Scientist: A phenylalanine on a strand sits amid the site this 94-residue minibinder is meant to cover. The target is a bacterial Ubiquitin Mut7-C domain-containing protein.

Its sequence is: MNITLRLYATLNVYLPPESSNNETSLELPEAATISEALGVLGVPMNLPHIIFVNGCHVLRPDLSTHQLQDGDILGVFPAIGGG

The starting binder is: SYAGEILSVGLFKRAQKKLRKTARQIIKLLKKSKKGKISDKTFAKIQKLMNKMIDIAARLQEPKVKPGYTPEEKDEIVENLLQEIRDDVERALQ

Predicted starting complex, target first:
């Protein structure tokens, strides 16, 4: 399946070099979770703080269980201030 | 850019107020997500506001900043403010 992954603010550094508009397309195994999608790009799991799938907020404890579907738009922001 | 220079306690306090105002704008937009889907336009606005906050925070943390506080007082004030904002965001999302 294919999703659109958007990494905002300081998370933008984890996008492939050719990426534009803070986004990339990812090909994933069927039923891949949000955590698995982020792992493909090497995003440390302590960095995602504000997460949306198709414009709907997803709680951080659910990142390892929320399964993505083909065509999903996953948007991820870090903690404010970056730390 | 040298726009991040902060030369006085007054300028330091003004930058802190700007950071808080920007945070309140982000929180207002995030609260919309509890009422349904947020739009691509709203995502772009949140991104712009978060980038603005990153810029302000970096200026507040620059070694060349002279806020009228000791380095330890400055660092504590900035970290406490950022933590307050993170806590407010977490509450808004629950």
């Amino acid at each position: 399946m294919n999703i659109t992954l958007r990494l905002y603010a300081t998370l933008n550094v984890y996008l492939p070099p050719e990426s534009s508009n803070n986004e990339t397309s990812l090909e994933l195994p069927e039923a891949a979770t949000i955590s698995e999608a982020l792992g493909v790009l090497g995003v440390p799991m302590n960095l995602p703080h504000i997460i949306f799938v198709n414009g709907c907020h997803v709680l951080r404890p659910d990142l390892s269980t929320h399964q993505l579907q083909d065509g999903d738009i996953l948007g991820v922001f870090p903690a404010i201030g970056g730390g | 850019s040298y726009a991040g220079e902060i030369l006085s306690v007054g300028l330091f306090k003004r930058a802190q107020k700007k950071l808080r105002k920007t945070a309140r704008q982000i929180i207002k937009l995030l609260k919309k997500s509890k009422k349904g889907k947020i739009s691509d336009k709203t995502f772009a606005k949140i991104q712009k506001l978060m980038n603005k906050m990153i810029d302000i925070a970096a200026r507040l943390q620059e070694p060349k900043v002279k806020p009228g506080y000791t380095p330890e007082e400055k660092d504590e004030i900035v970290e406490n403010l950022l933590q307050e904002i993170r806590d407010d965001v977490e509450r808004a999302l629950q």

What are we judging the mutants by?

Colleague: Every structure and binding outcome here comes from prediction, and none is measured. Each mutant is compared with the working design, the best one so far.

Scientist: Would you expect K37R, in a binder loop, to help it engage the target?

Colleague: No, predicted engagement seems unaffected. The lysine lies against target G55 and C56. Arginine shifts to target N54 and G55, hydrogen bonding to the N54 backbone, but the exchange brings no clear gain, so K37 stays.

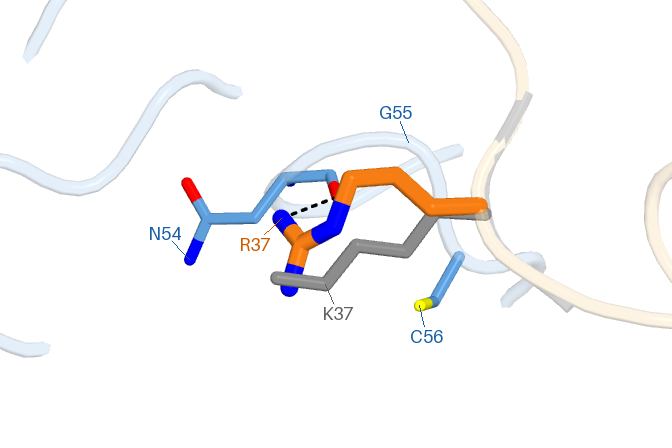
K37R beside target N54, G55 and C56, with the old side chain gray, the new one orange and target residues blue. Dashes in these pictures mark polar contacts in a single prediction; the discussion ignores those that don't recur across predictions.

Scientist: Tighter or looser binding after R86K, in helix 3?

Colleague: Neither, really, as modelled. Arginine hydrogen bonds to the backbone of target I80, whereas lysine rests against target H49 and A79. Binder E90 gains a salt bridge to target R60, while binder I85 loses target I80. The changes may cancel, and we keep R86.

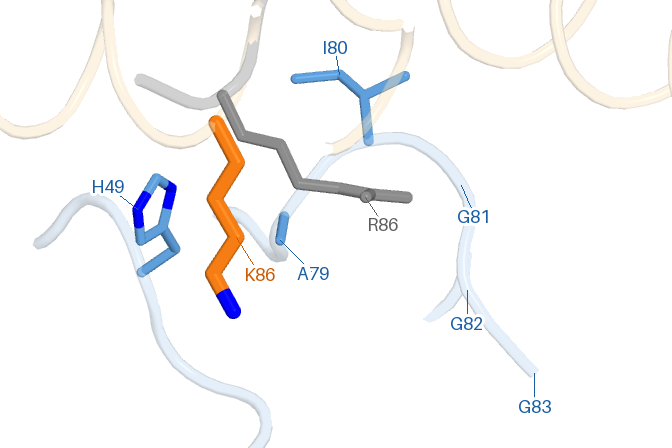
R86K with target H49 and A79 through G83.

Scientist: Assume N51D is introduced in helix 2. Is binding predicted to drop?

Colleague: No, it's predicted to stay level. Both side chains only graze target A9, so the added charge probably has little to act on. N51 remains.

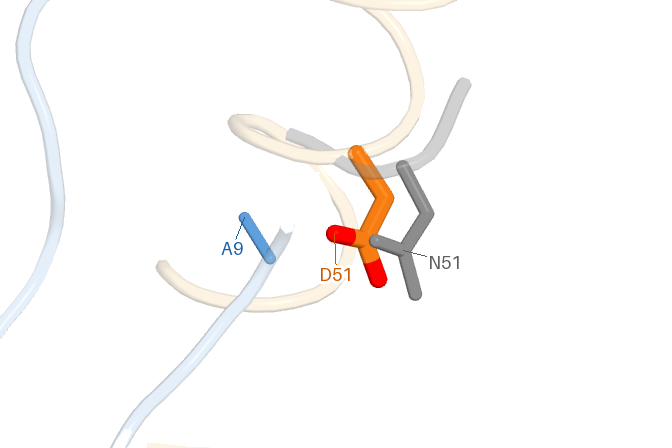
N51D near target A9.

Scientist: Would you expect L93F, at the end of helix 3, to help?

Colleague: No, it's predicted to hinder engagement. Leucine touches target I50 and H57, but phenylalanine keeps only H57. The rigid ring apparently cannot settle against I50 as the branched leucine does, so we keep L93.

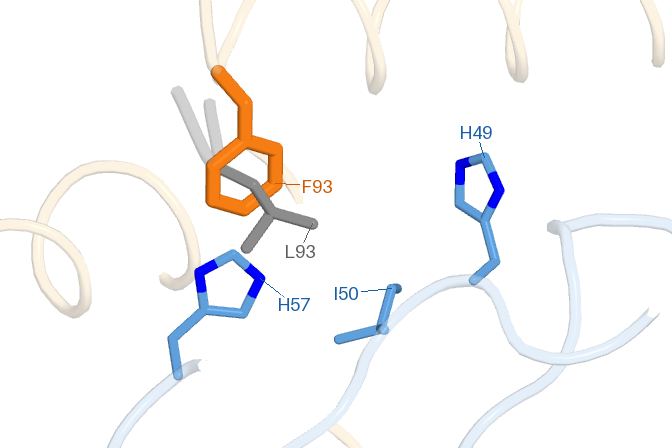
L93F with target H49, I50 and H57.

Scientist: Tighter or looser after the loop mutation I38L?

Colleague: Much tighter, by prediction. Both residues lean on target F52 and make a backbone-to-backbone hydrogen bond with target G55, though leucine drops the packing against G55. Target A9 also gains binder Q47 and loses binder I54. Moving the side-chain branch away from the backbone may ease the loop's fit, but the contacts don't explain so large a gain. This becomes the working design.

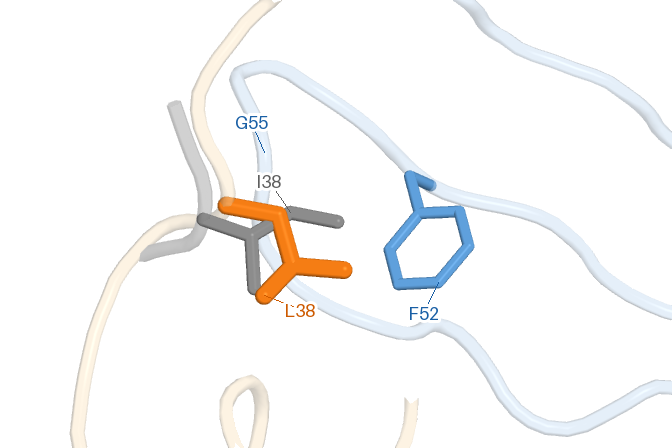
I38L beside target F52 and G55.

Scientist: Suppose Q47N goes into helix 2. Is binding predicted to drop?

Colleague: No, it's predicted to rise. Asparagine keeps glutamine's contact with target Y8 and its hydrogen bonds to target N22 and the A9 backbone, while no longer packing against A9. A shorter amide may make those bonds with less flexibility to lose. Q47N is carried forward.

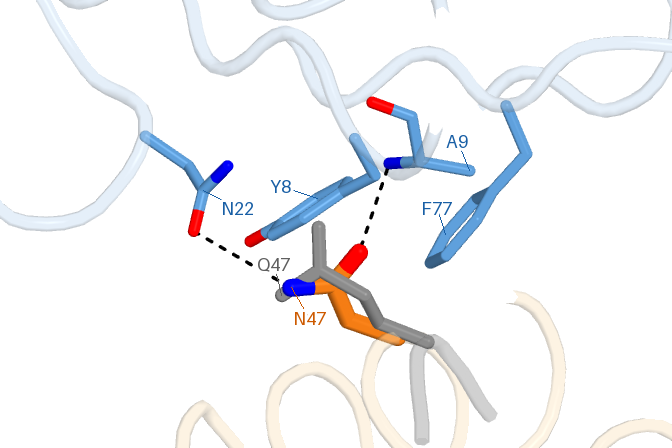
Q47N among target Y8, A9, N22 and F77.

Scientist: Would you expect P63G, in a loop, to help engagement?

Colleague: Yes, the prediction is that it helps. Neither residue has a lasting contact with the target, but binder I54 now reaches target T10, and binder Q61 hydrogen bonds to the backbone of target G81. Replacing rigid proline with glycine may let the end of helix 2 settle differently. The working design takes P63G.

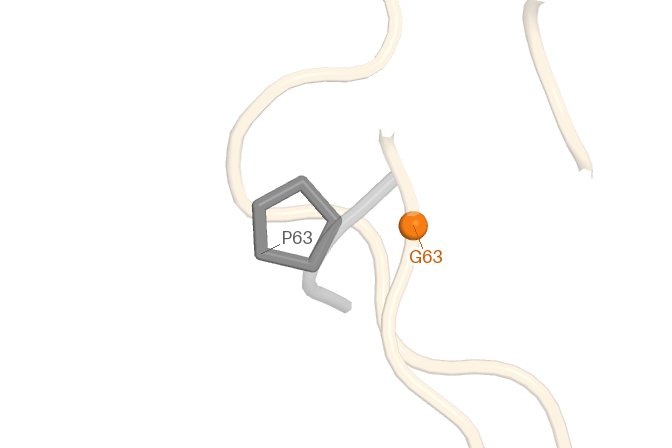
P63G, with no target residue close enough to be drawn.

Scientist: Tighter or looser after K37P?

Colleague: Neither, in the prediction. Proline meets target G55 and C56 just as lysine does. Taken with the arginine mutant, that suggests this loop position needs neither length nor positive charge. K37 stays.

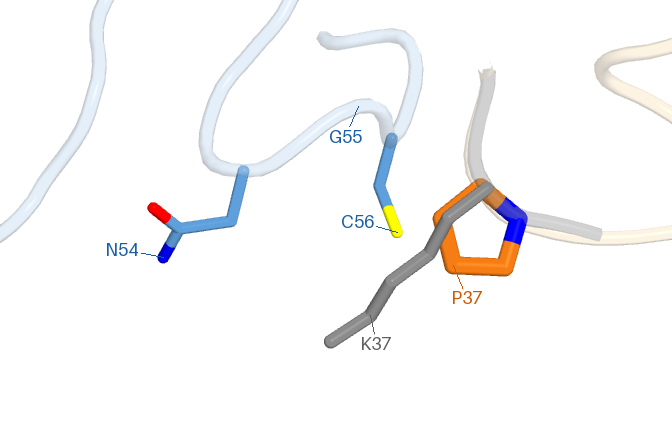
K37P beside target N54, G55 and C56.

Scientist: Assume F43Y is introduced in helix 2. Does predicted binding drop?

Colleague: Yes, it's predicted to drop. Phenylalanine nestles among target Y8, F52, G55 and F77. Tyrosine keeps the aromatic neighbours and hydrogen bonds to the G55 backbone, but that bond may not repay the cost of fitting a hydroxyl into a greasy site. We keep F43.

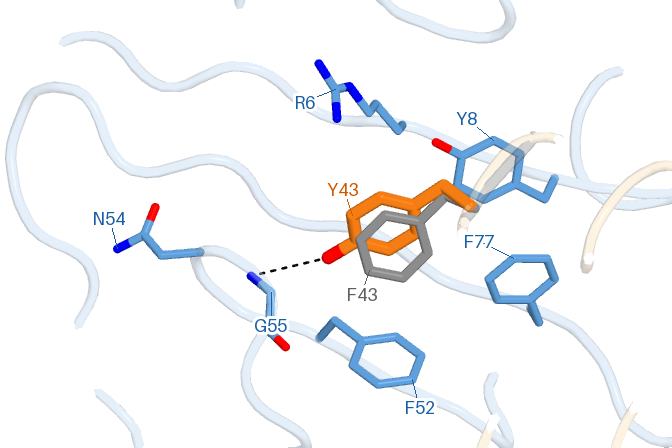
F43Y among target R6, Y8, F52, N54, G55 and F77.

Scientist: Would you expect M53A in helix 2, together with E90D in helix 3, to help?

Colleague: Yes, the pair is expected to improve engagement. Alanine still touches target I80, as methionine does. Glutamate only brushes target R60, whereas aspartate forms a salt bridge with it and hydrogen bonds to target H49. Binder I85 and R86 lose packing against target I80, while binder N51 gains target A9 and R86 gains target A79. The shorter acid looks better placed, but neither mutation appears alone, so the credit can't be divided. Both are carried forward.

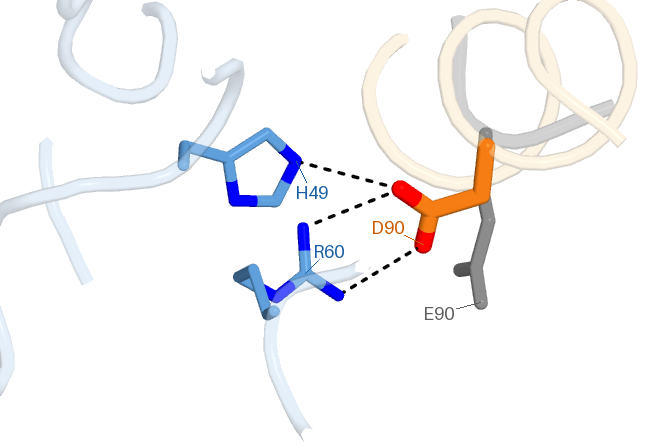
E90D with target H49 and R60.

Scientist: Tighter or looser after I85L, in helix 3?

Colleague: Neither, as computed. Leucine sits against target I80, which isoleucine hardly reaches, and binder A23 and I26 join it there. But binder A53 loses that same residue, and binder Q61 loses its bond to target G81. It looks like an even trade, so I85 remains.

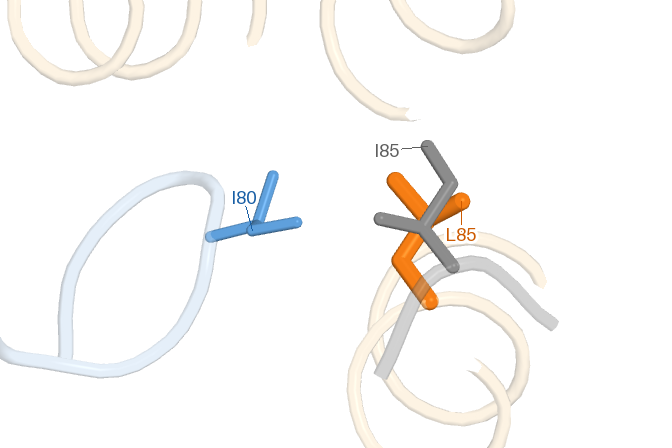
I85L near target I80.

Scientist: With I46V in helix 2, is binding predicted to drop?

Colleague: No, it's predicted to hold level. Both side chains contact target F77, so isoleucine's extra carbon seems dispensable. The working design is unchanged.

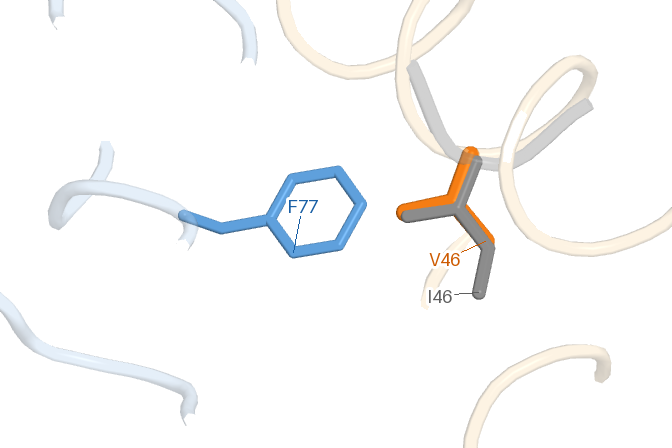
I46V beside target F77.

Scientist: Would you expect S33L in helix 1, plus M50I in helix 2, to help?

Colleague: No, they're predicted to hinder engagement severely. Leucine keeps serine's contact with target F52 and adds target H57, but binder L30 loses F52. Methionine stretches across target F77, P78 and I80, whereas isoleucine reaches only F77. Binder R86 also loses its bond to the target G82 backbone. Crowding at 33, lost reach at 50, or both could be responsible. Neither mutation is kept.

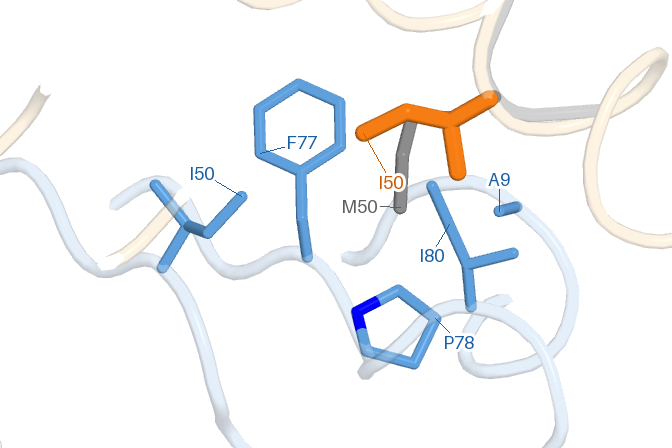
M50I among target A9, I50, F77, P78 and I80.

Scientist: Tighter or looser after F43Y, now that the binder carries A53 and D90?

Colleague: Looser again, by prediction. Tyrosine once more swaps packing against target G55 for a bond to its backbone, and here binder R86 loses its bond to target G82. The same outcome in both backgrounds suggests the hydroxyl itself is unwelcome. F43 stays.

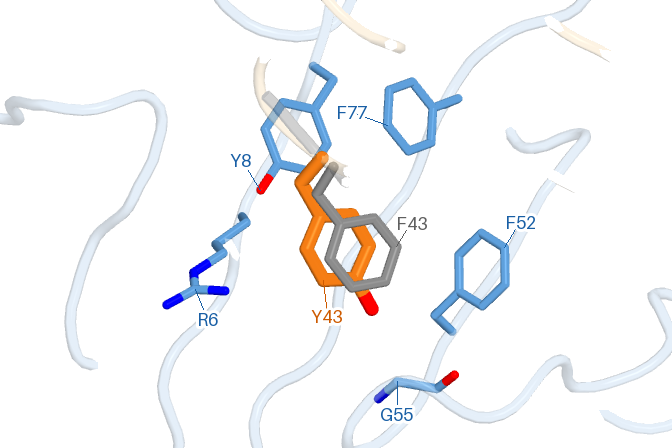
F43Y with target R6, Y8, F52, G55 and F77.

Scientist: Assume F43L instead. Is binding predicted to drop?

Colleague: No, it's predicted to stay level. Leucine gives up target Y8 and G55 but holds target F52 and F77. Nonpolar contact with those rings seems to matter more than being aromatic. With no gain, we retain F43.

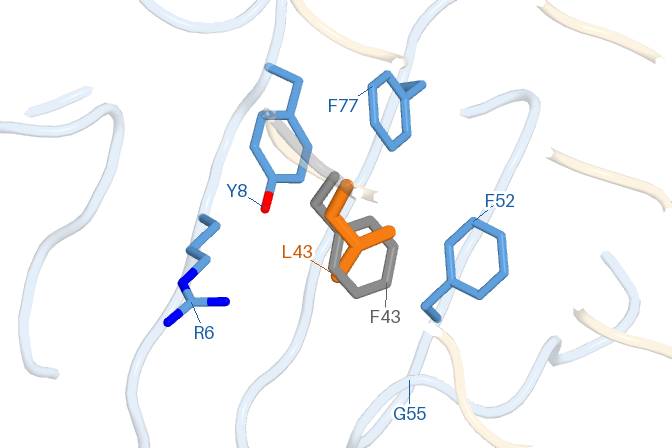
F43L with target R6, Y8, F52, G55 and F77.

Scientist: Would you expect Q61I, in helix 2, to help?

Colleague: No, modelled engagement seems unaffected. Isoleucine only skims target G81, and its side chain cannot replace glutamine's hydrogen bond there. Binder R86 loses its bonds to target I80 and G82, and binder M50 trades target P78 for A9. The contacts don't explain why these losses cost so little. Q61 remains.

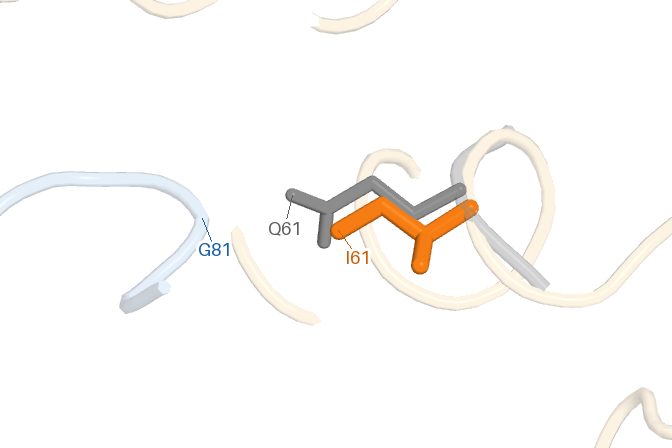
Q61I near target G81.

Scientist: Which design comes out best overall?

Colleague: The one carrying I38L, Q47N, P63G, M53A and E90D. It is predicted to bind far better than the start, with a confidently modelled interface.

Its sequence is: SYAGEILSVGLFKRAQKKLRKTARQIIKLLKKSKKGKLSDKTFAKINKLMNKAIDIAARLQEGKVKPGYTPEEKDEIVENLLQEIRDDVDRALQ

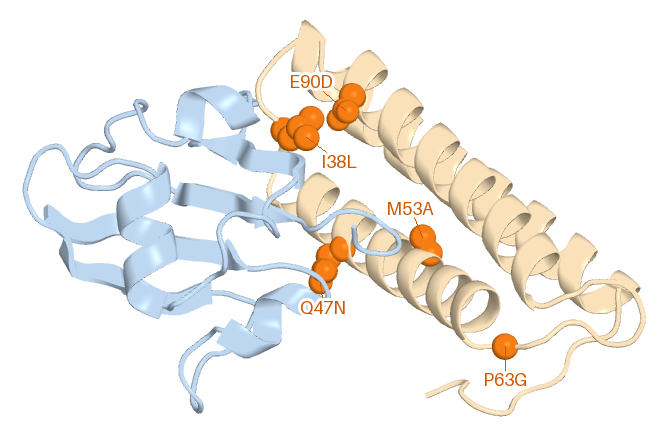
The final complex, with the target pale blue, the binder pale orange and side chains that differ from the start as orange spheres.

Scientist: So what does this target want from a binder?

Colleague: The predictions favor nonpolar cover over target I50, F52, F77 and I80. On the binder, that means leucine at 38, with its backbone bonded to target G55, phenylalanine or leucine at 43, isoleucine or valine at 46, and leucine at 93, supported by L30 and the long reach of M50.

Around that patch, they favor short polar side chains: binder N47 facing target A9 and N22, and binder D90 facing target H49 and R60, though D90 is judged only alongside binder A53. Glycine is preferred to proline at binder position 63, while 37, 51, 61, 85 and 86 tolerate the alternatives considered. The binder changes to avoid are tyrosine at 43, phenylalanine at 93, and S33L combined with M50I.